# Mutating an antibody Fv against a Sinimarinibacterium monooxygenase

The target is the antibiotic biosynthesis monooxygenase from Sinimarinibacterium flocculans.

Target sequence: MTTRDYIEWAPFRVRSGVSEAQLLASSAALQEQFVARQAGFRTRELLRSADGQWVDLVRWDSREAAETAMAAVGTSAACQAYFVLLEPSDAAGGVVLFEPVAVYA

Starting Fv, with heavy (HC) and light (LC) chains each numbered sequentially: VH: QVQLVQSGAEMKKPGSSVKVSCKASGGTSTFSAIDWVRQAPGQGLEWMGGIFVLLDTTKYAEKFQGRLTITADRATNTAYMELSSLRFEDTAIYYCARVYNRGFMPFFIAYWGQGTLVTVSS VL: DIVMTQSPLSLPVTPGEPASISCRSNQSLLSINGLNYLNWYLQRPGQSPQVLIYFAEYRFPGVPDRFSGSGSGTDFTLKISRVEAEDVGVYYCMQSLQGPYTFGPGTKVDIK

Predicted complex (target, then binder):
Amino acid sequence: MTTRDYIEWAPFRVRSGVSEAQLLASSAALQEQFVARQAGFRTRELLRSADGQWVDLVRWDSREAAETAMAAVGTSAACQAYFVLLEPSDAAGGVVLFEPVAVYA
Amino acid sequence: QVQLVQSGAEMKKPGSSVKVSCKASGGTSTFSAIDWVRQAPGQGLEWMGGIFVLLDTTKYAEKFQGRLTITADRATNTAYMELSSLRFEDTAIYYCARVYNRGFMPFFIAYWGQGTLVTVSS
Amino acid sequence: DIVMTQSPLSLPVTPGEPASISCRSNQSLLSINGLNYLNWYLQRPGQSPQVLIYFAEYRFPGVPDRFSGSGSGTDFTLKISRVEAEDVGVYYCMQSLQGPYTFGPGTKVDIK
């Protein structure tokens, strides 16, 4: 059996006064300076719904890789610069890790 | 909306222990973190410690080391604090609080439970 | 431990006028990422604390815009541009830079 990707689902809303251009610039810096350098990183997508809900959807090659990356965010200036642009909202829920149970193609 | 509901008031004698529960609802997160803060009558707020619920990783203020145990049951999304060897000065309202965090990075206390009065008297 | 102080400890106010509360730490709360780990809470009489300001300057969702925070490093200020009767209570600053997290002693705001 191949190892299954673990999915990080990180929903958020953008803090009032932050433009999409600011968010995307910070997101690109986060990707280059932190996320792409983490062991086990596979892919990252930044998603937006019609009503202004955003999601960072990240795929990792293991649960341990995702947890290790999340433990390291506190030492990353790029992570913190990105996080300050987000609204601390309970409406979007927190970061959740998912195990894919079935995959269909 | 995150909501924190705590167990009811307790009357305790010196030397005994108290266990306070804190059930979180409304929000879910792999990295949920719950802190405990107390407030003696007429006094300010005192941070006691906290836990990352899923990972069972705890931190304690040195003042409470050896007397305070913080635990969690992720199946019920409930955190607990147990304070042993109670003294009169442990009379306080005990609050649980949900931390806003991203992964293991805590930022600030965002939501508070209603508080649990623990009275220590003979 | 990081020691937090506040002044004044008691602040009588008249509705409609501005108010200002000072908070000071004995160590810088400015992290290497440029954020100040200083937060402000209001505890109204008989209620649990509620967050007003996080990272020194950002209002928590739902907090009225008459509340503002400023400062950096070791010196911080909470301002209320026009005090309302519902603003009565005790205001606490709190550092969340390093454990044990610590609160200031509180500033009691009352109507004159």

All structures and binding changes here come from a prediction model, not from measurement.

## Design 1: HC F104A + HC A110L

Computed binding goes up with this pair of CDR-H3 mutations. HC F104 lies against target M70 and A71, on a helix. Alanine keeps the A71 contact and forms a backbone-to-backbone hydrogen bond with M70, so the smaller side chain may let the loop sit closer. HC L110 just reaches the target's P88–D90 loop, where alanine had no stable contact.

Elsewhere, HC L55 meets target A71, while HC S29 and T30 lose their hydrogen bonds to target V95. The credit can't be divided between the mutations, and both go into the new parent.

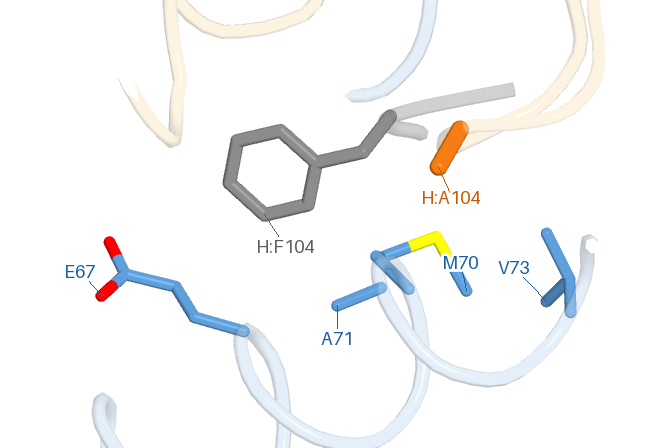
HC F104A beside target E67, M70, A71 and V73, with the old side chain gray, the new one orange and the target blue. Here and below, any dashes link polar atoms that lie close in one sampled model; the text goes by what most predictions agree on, which may be fewer bonds.

## Design 2: HC Y111M

This mutation leaves predicted binding about level. HC Y111, at the end of CDR-H3, rests against target D90, while methionine finds no lasting partner. LC F60 picks up target P88. Either that compensates or the tyrosine contributes little. The parent stays.

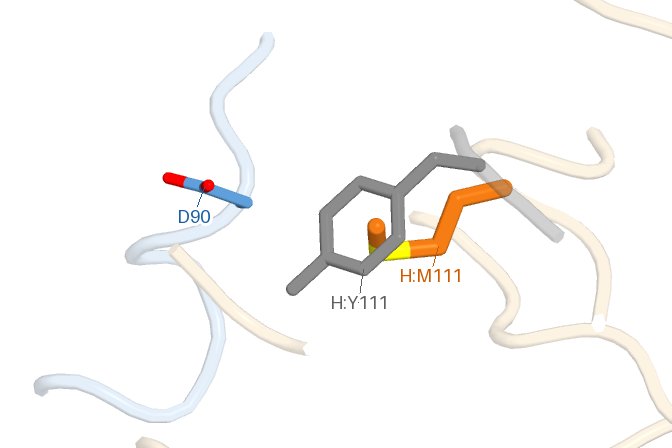
HC Y111M with target D90.

## Design 3: LC S31E

The calculation is indifferent to this CDR-L1 mutation. Serine and glutamate both only graze target Q80, and LC N33 loses its contact with that residue. The added charge gains no salt bridge, and the mutation is not kept.

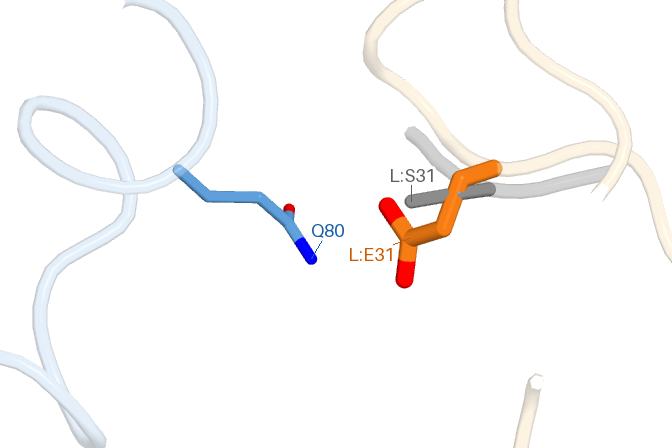
LC S31E with target Q80.

## Design 4: HC G103Y + HC F107L

Computed binding drops sharply. In CDR-H3, HC G103 only brushes target M70 and V73. Tyrosine fills the space among target M70, V73, F83 and V95 and hydrogen bonds to E8, and HC R98 gains a salt bridge to target D90. However, HC L107 loses the phenylalanine's contact with target F83, and HC L54 leaves target E67.

Losing the aromatic contact may outweigh the gains, or the tyrosine hydroxyl may be costly to bury. The pair doesn't separate these possibilities, and both mutations are dropped.

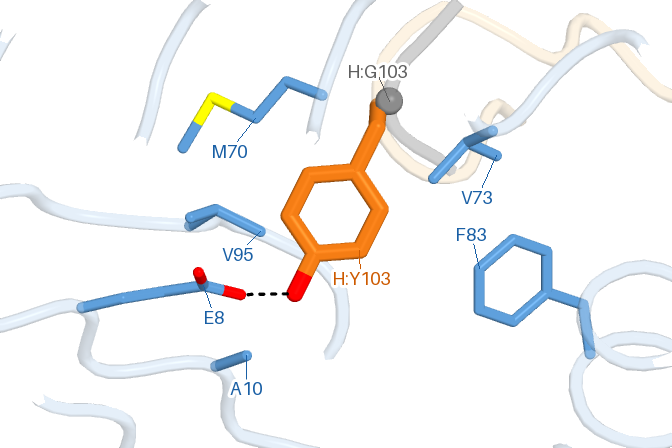
HC G103Y among target E8, A10, M70, V73, F83 and V95.

## Design 5: LC S31L

Predicted binding hardly moves. Leucine skims target Q80 just as serine does, and LC N33 again loses that contact. Polar, charged and hydrophobic residues all fare alike, which suggests a position at the rim of the interface. Serine stays.

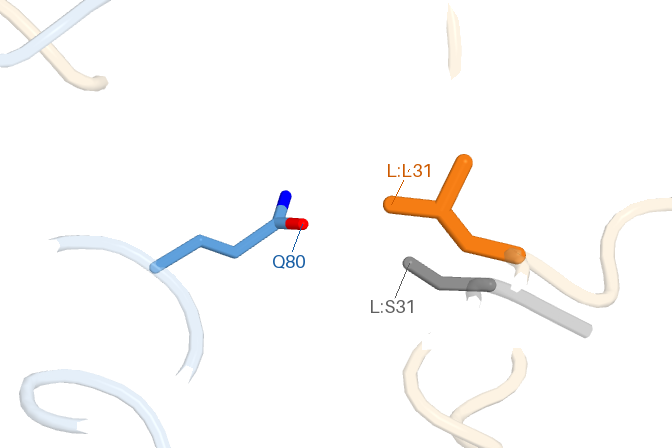
LC S31L with target Q80.

## Design 6: HC L55Y + LC Y58P

The net predicted effect is neutral. In CDR-H2, tyrosine at HC 55 extends the leucine's contact with target A71 to include M70. In CDR-L2, proline gives up the hydrogen bond and packing between LC Y58 and target R15. A gain may cancel a loss, or neither may matter much. Neither is carried forward.

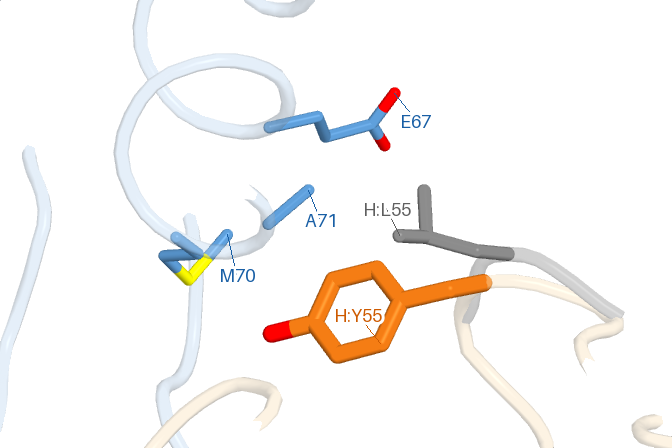
HC L55Y beside target E67, M70 and A71.

## Design 7: LC N33V

This design is a better predicted binder than the parent. LC N33 in CDR-L1 lies against Q80 and V84 on a target helix. Valine keeps both and adds target A81. A81 and V84 offer only nonpolar side chains, which probably suit a branched hydrocarbon better than an amide that needs hydrogen bond partners. As a lone mutation it earns the credit, and it joins the parent.

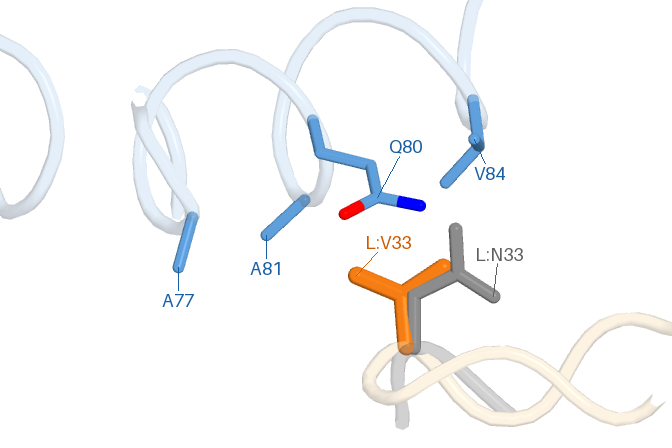
LC N33V beside target A77, Q80, A81 and V84.

## Design 8: LC Y58F

Computed binding is essentially unchanged. Removing the hydroxyl removes the hydrogen bond to target R15, while the ring still lies against the arginine. That bond seems to be worth little, in keeping with design 6. The parent retains tyrosine.

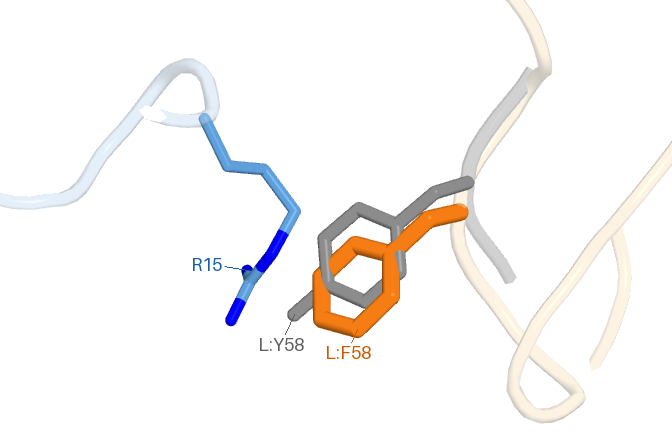
LC Y58F with target R15.

## Design 9: HC F31M

The calculation has no real preference here. HC F31 in CDR-H1 spans target M70, V95 and L97, whereas methionine reaches only M70. An approach between HC R74 and target R63, both positive, also disappears and might offset the lost packing. The mutation is not adopted.

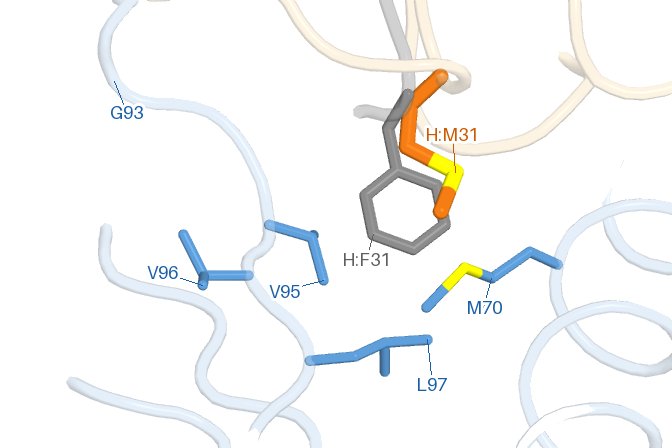
HC F31M near target M70, G93, V95, V96 and L97.

## Design 10: HC F31M + LC F55K

This combination is strongly disfavored by the calculation. LC F55 in CDR-L2 covers target V84, but lysine makes no stable contact, and this time neither does HC M31. LC V33 slips from target V84 to A77, and LC Y54 leaves target R15.

HC F31M alone is neutral on the same parent, so the loss points to LC F55K, by itself or in combination. A charged side chain is probably a poor cover for the nonpolar V84. The parent is unchanged.

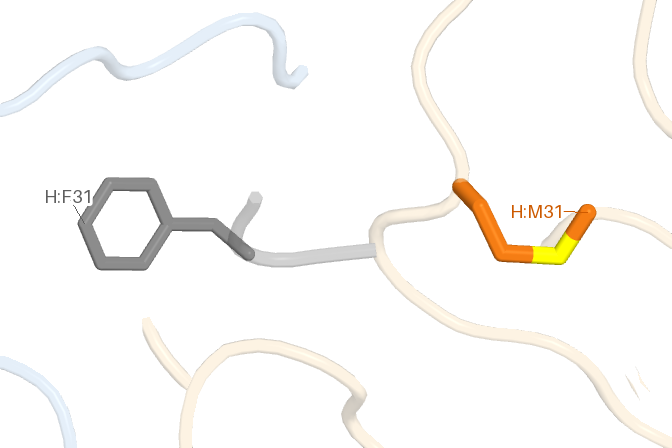
HC F31M, with the old binder laid onto the new pose and no target residue near enough to draw.

## Design 11: HC R102K + HC F108L

The predicted effect is large and negative. HC R102 in CDR-H3 lies along target F83, L86 and A92. Lysine trades those contacts for a hydrogen bond to the backbone of target P11. HC L108 still touches target P88, as phenylalanine did, while HC F31 loses target M70 and HC M105 loses target V73.

Lysine keeps the charge but lacks arginine's flat guanidinium group, which may be what suits this surface. The smaller leucine could also contribute. Both are discarded.

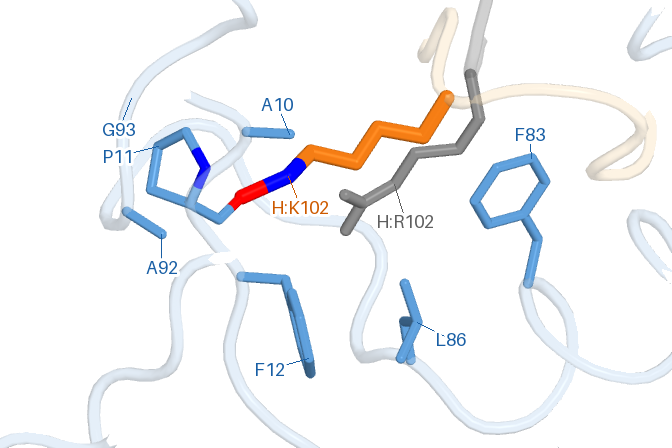
HC R102K near target A10, P11, F12, F83, L86, A92 and G93.

## Design 12: HC Y100K + HC F107L

The result is a much poorer predicted binder. HC Y100 in CDR-H3 contacts target P88 and A92. Lysine keeps P88 and hydrogen bonds to the backbone of target S89, but loses A92. HC L107 again fails to hold target F83.

The pose shifts, pulling HC F31 off target M70 and HC A104 off target A71. HC F107L is now common to two large predicted losses, which makes it a suspect, though it is never tested alone. The parent stands.

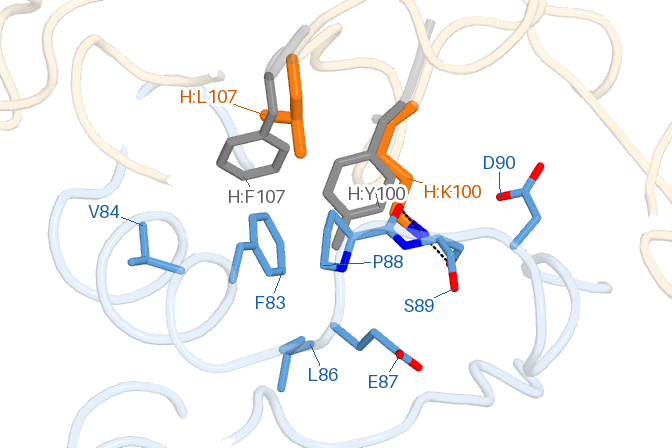
HC Y100K + HC F107L near target F83, V84 and the L86–D90 loop.

## Design 13: LC F60Y

No meaningful change in computed binding follows. LC F60 in CDR-L2 has only a glancing contact with target P88. Tyrosine also skims target S89 and D90, but its hydroxyl gains no hydrogen bond. Phenylalanine stays.

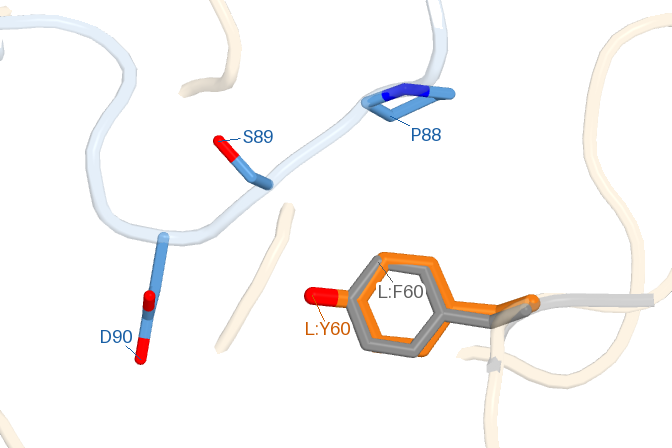
LC F60Y near target P88, S89 and D90.

## Design 14: HC T30L + HC Y100V

Computed binding goes down steeply. HC 30 in CDR-H1 has no stable target contact as either threonine or leucine. HC V100 retains target P88 but not A92, and once more HC F31 and A104 lose target M70 and A71, respectively.

The tyrosine ring may help brace CDR-H3 in a way valine cannot, although an indirect effect of HC T30L remains possible. Neither mutation is kept.

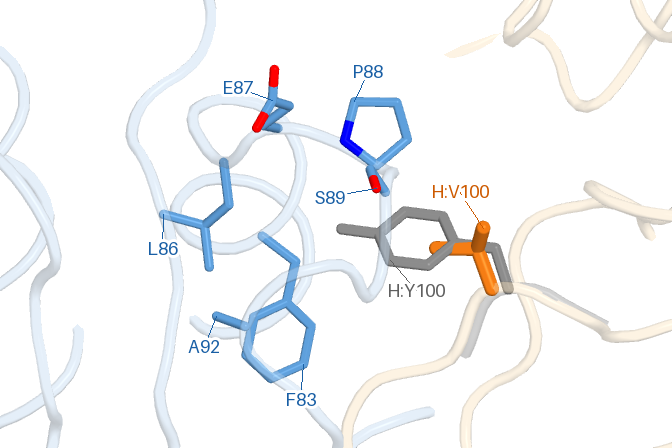
HC Y100V near target F83, L86, E87, P88, S89 and A92.

## Design 15: HC G103F + LC L35V

The calculation favors this pair over the parent. Where glycine scarcely reaches target M70, HC F103 settles among target M70, V73, F83 and V95, a hydrophobic pocket well suited to a phenyl ring. In CDR-L1, LC V35 keeps the leucine's contact with target V84.

Filling the pocket is the likelier source of the gain, though it isn't isolated. Design 4 puts a ring in the same place, but with a hydroxyl and without HC F107, so its predicted loss need not reflect the ring's size. Both mutations enter the parent.

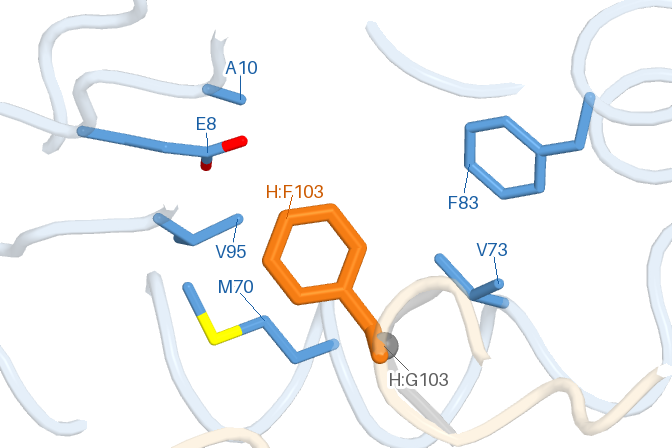
HC G103F among target E8, A10, M70, V73, F83 and V95.

## Design 16: HC A104R

Here the predicted effect is negative. Arginine loses both the backbone hydrogen bond to target M70 and the contact with A71, and gains nothing stable itself. HC L54 and L55 also come away from that helix. Neither phenylalanine nor arginine forms the backbone bond, consistent with a close approach that needs a small residue. Alanine stays.

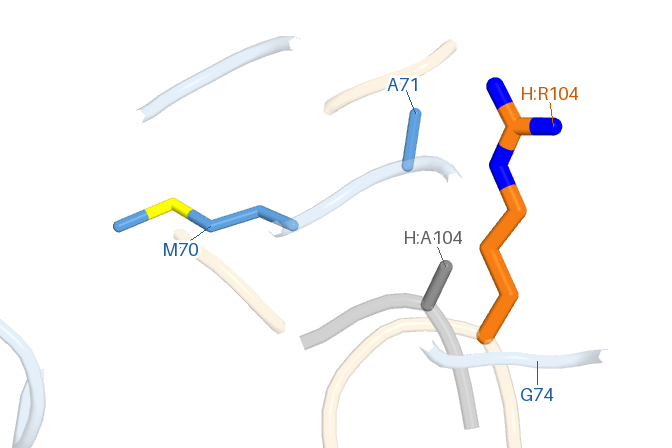
HC A104R beside target M70, A71 and G74.

## Design 17: HC F31V + HC Y100R

Predicted binding falls a long way. HC V31 loses all of the phenylalanine's contacts with target M70, V95 and L97. HC R100 keeps target P88, adds L86 and hydrogen bonds to the E87 backbone, yet HC A104 loses its hold on target M70 and A71.

Every replacement of HC Y100 accompanies both a large predicted loss and disruption at that helix. This suggests a supporting role for the tyrosine, but each comes with a second mutation. The pair is dropped.

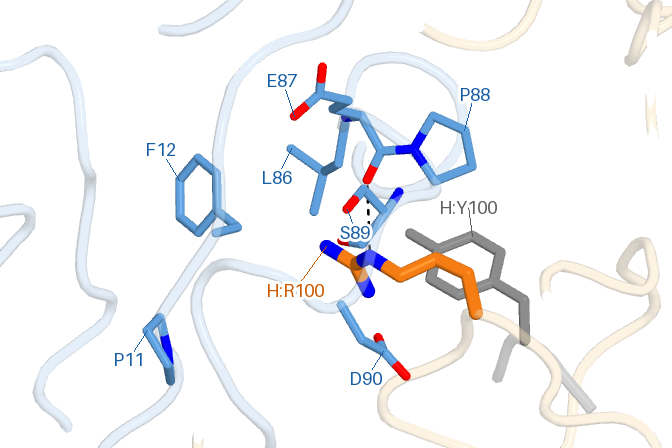
HC Y100R near target P11, F12 and the L86–D90 loop.

## Design 18: LC L30V

Computed binding stays about where it is. Neither leucine nor valine at this CDR-L1 position holds a target contact. Nearby, LC S31 gains a hydrogen bond to target Q80 and LC Y37 leans against it, while LC V33 loses target V84. These shifts may balance out, and the parent is retained.

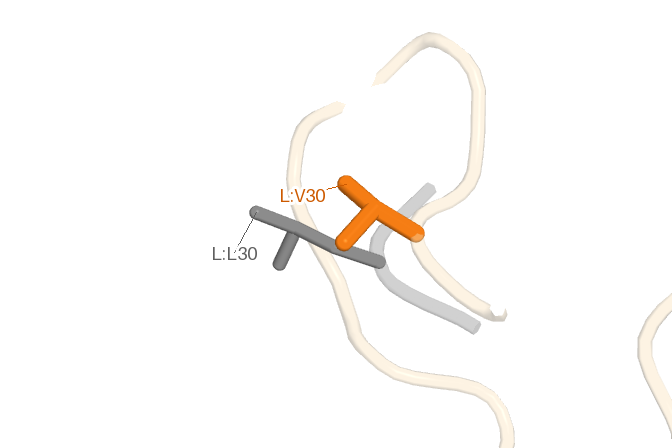
LC L30V, with no target residue close enough to draw.

## The final design and what the target wants

Design 15 is the best overall, carrying HC G103F + HC F104A + HC A110L + LC N33V + LC L35V. It is a far better predicted binder than the starting Fv, and its interface is modelled with confidence.

Final sequence: VH: QVQLVQSGAEMKKPGSSVKVSCKASGGTSTFSAIDWVRQAPGQGLEWMGGIFVLLDTTKYAEKFQGRLTITADRATNTAYMELSSLRFEDTAIYYCARVYNRFAMPFFILYWGQGTLVTVSS VL: DIVMTQSPLSLPVTPGEPASISCRSNQSLLSIVGVNYLNWYLQRPGQSPQVLIYFAEYRFPGVPDRFSGSGSGTDFTLKISRVEAEDVGVYYCMQSLQGPYTFGPGTKVDIK

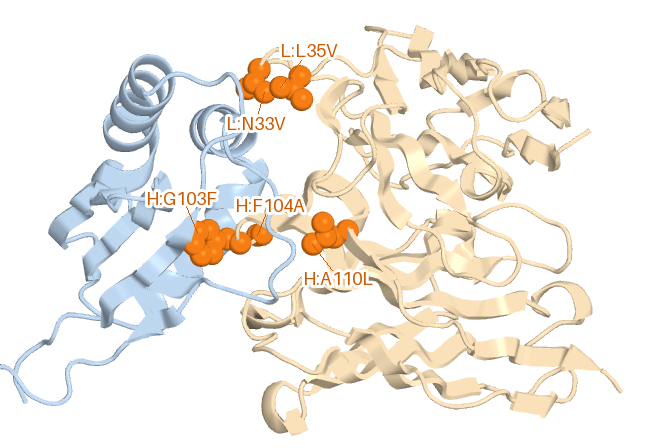
The final complex, with the target pale blue, the binder pale orange and side chains that differ from the start as orange spheres.

The predictions favor nonpolar coverage of two target helices, mainly by CDR-H3. That means phenylalanine at HC 103 in the pocket of target M70, V73, F83 and V95, and a small residue at HC 104 so its backbone can bond to M70. On the light chain, they favor valine at LC 33 against target A81 and V84, with hydrophobic LC V35 and F55 also covering V84.

The evidence from paired mutations supports keeping HC R102 and F107 against target F83, and aromatic HC Y100 and F108 against target P88. LC 30, 31, 58 and 60 and HC 111 tolerate the substitutions tried, with no predicted gain.

The calculations argue against a long charged residue at HC 104, lysine at LC 55, and giving up CDR-H3 packing for new polar contacts. Several designs that add a hydrogen bond while losing that packing are much poorer predicted binders.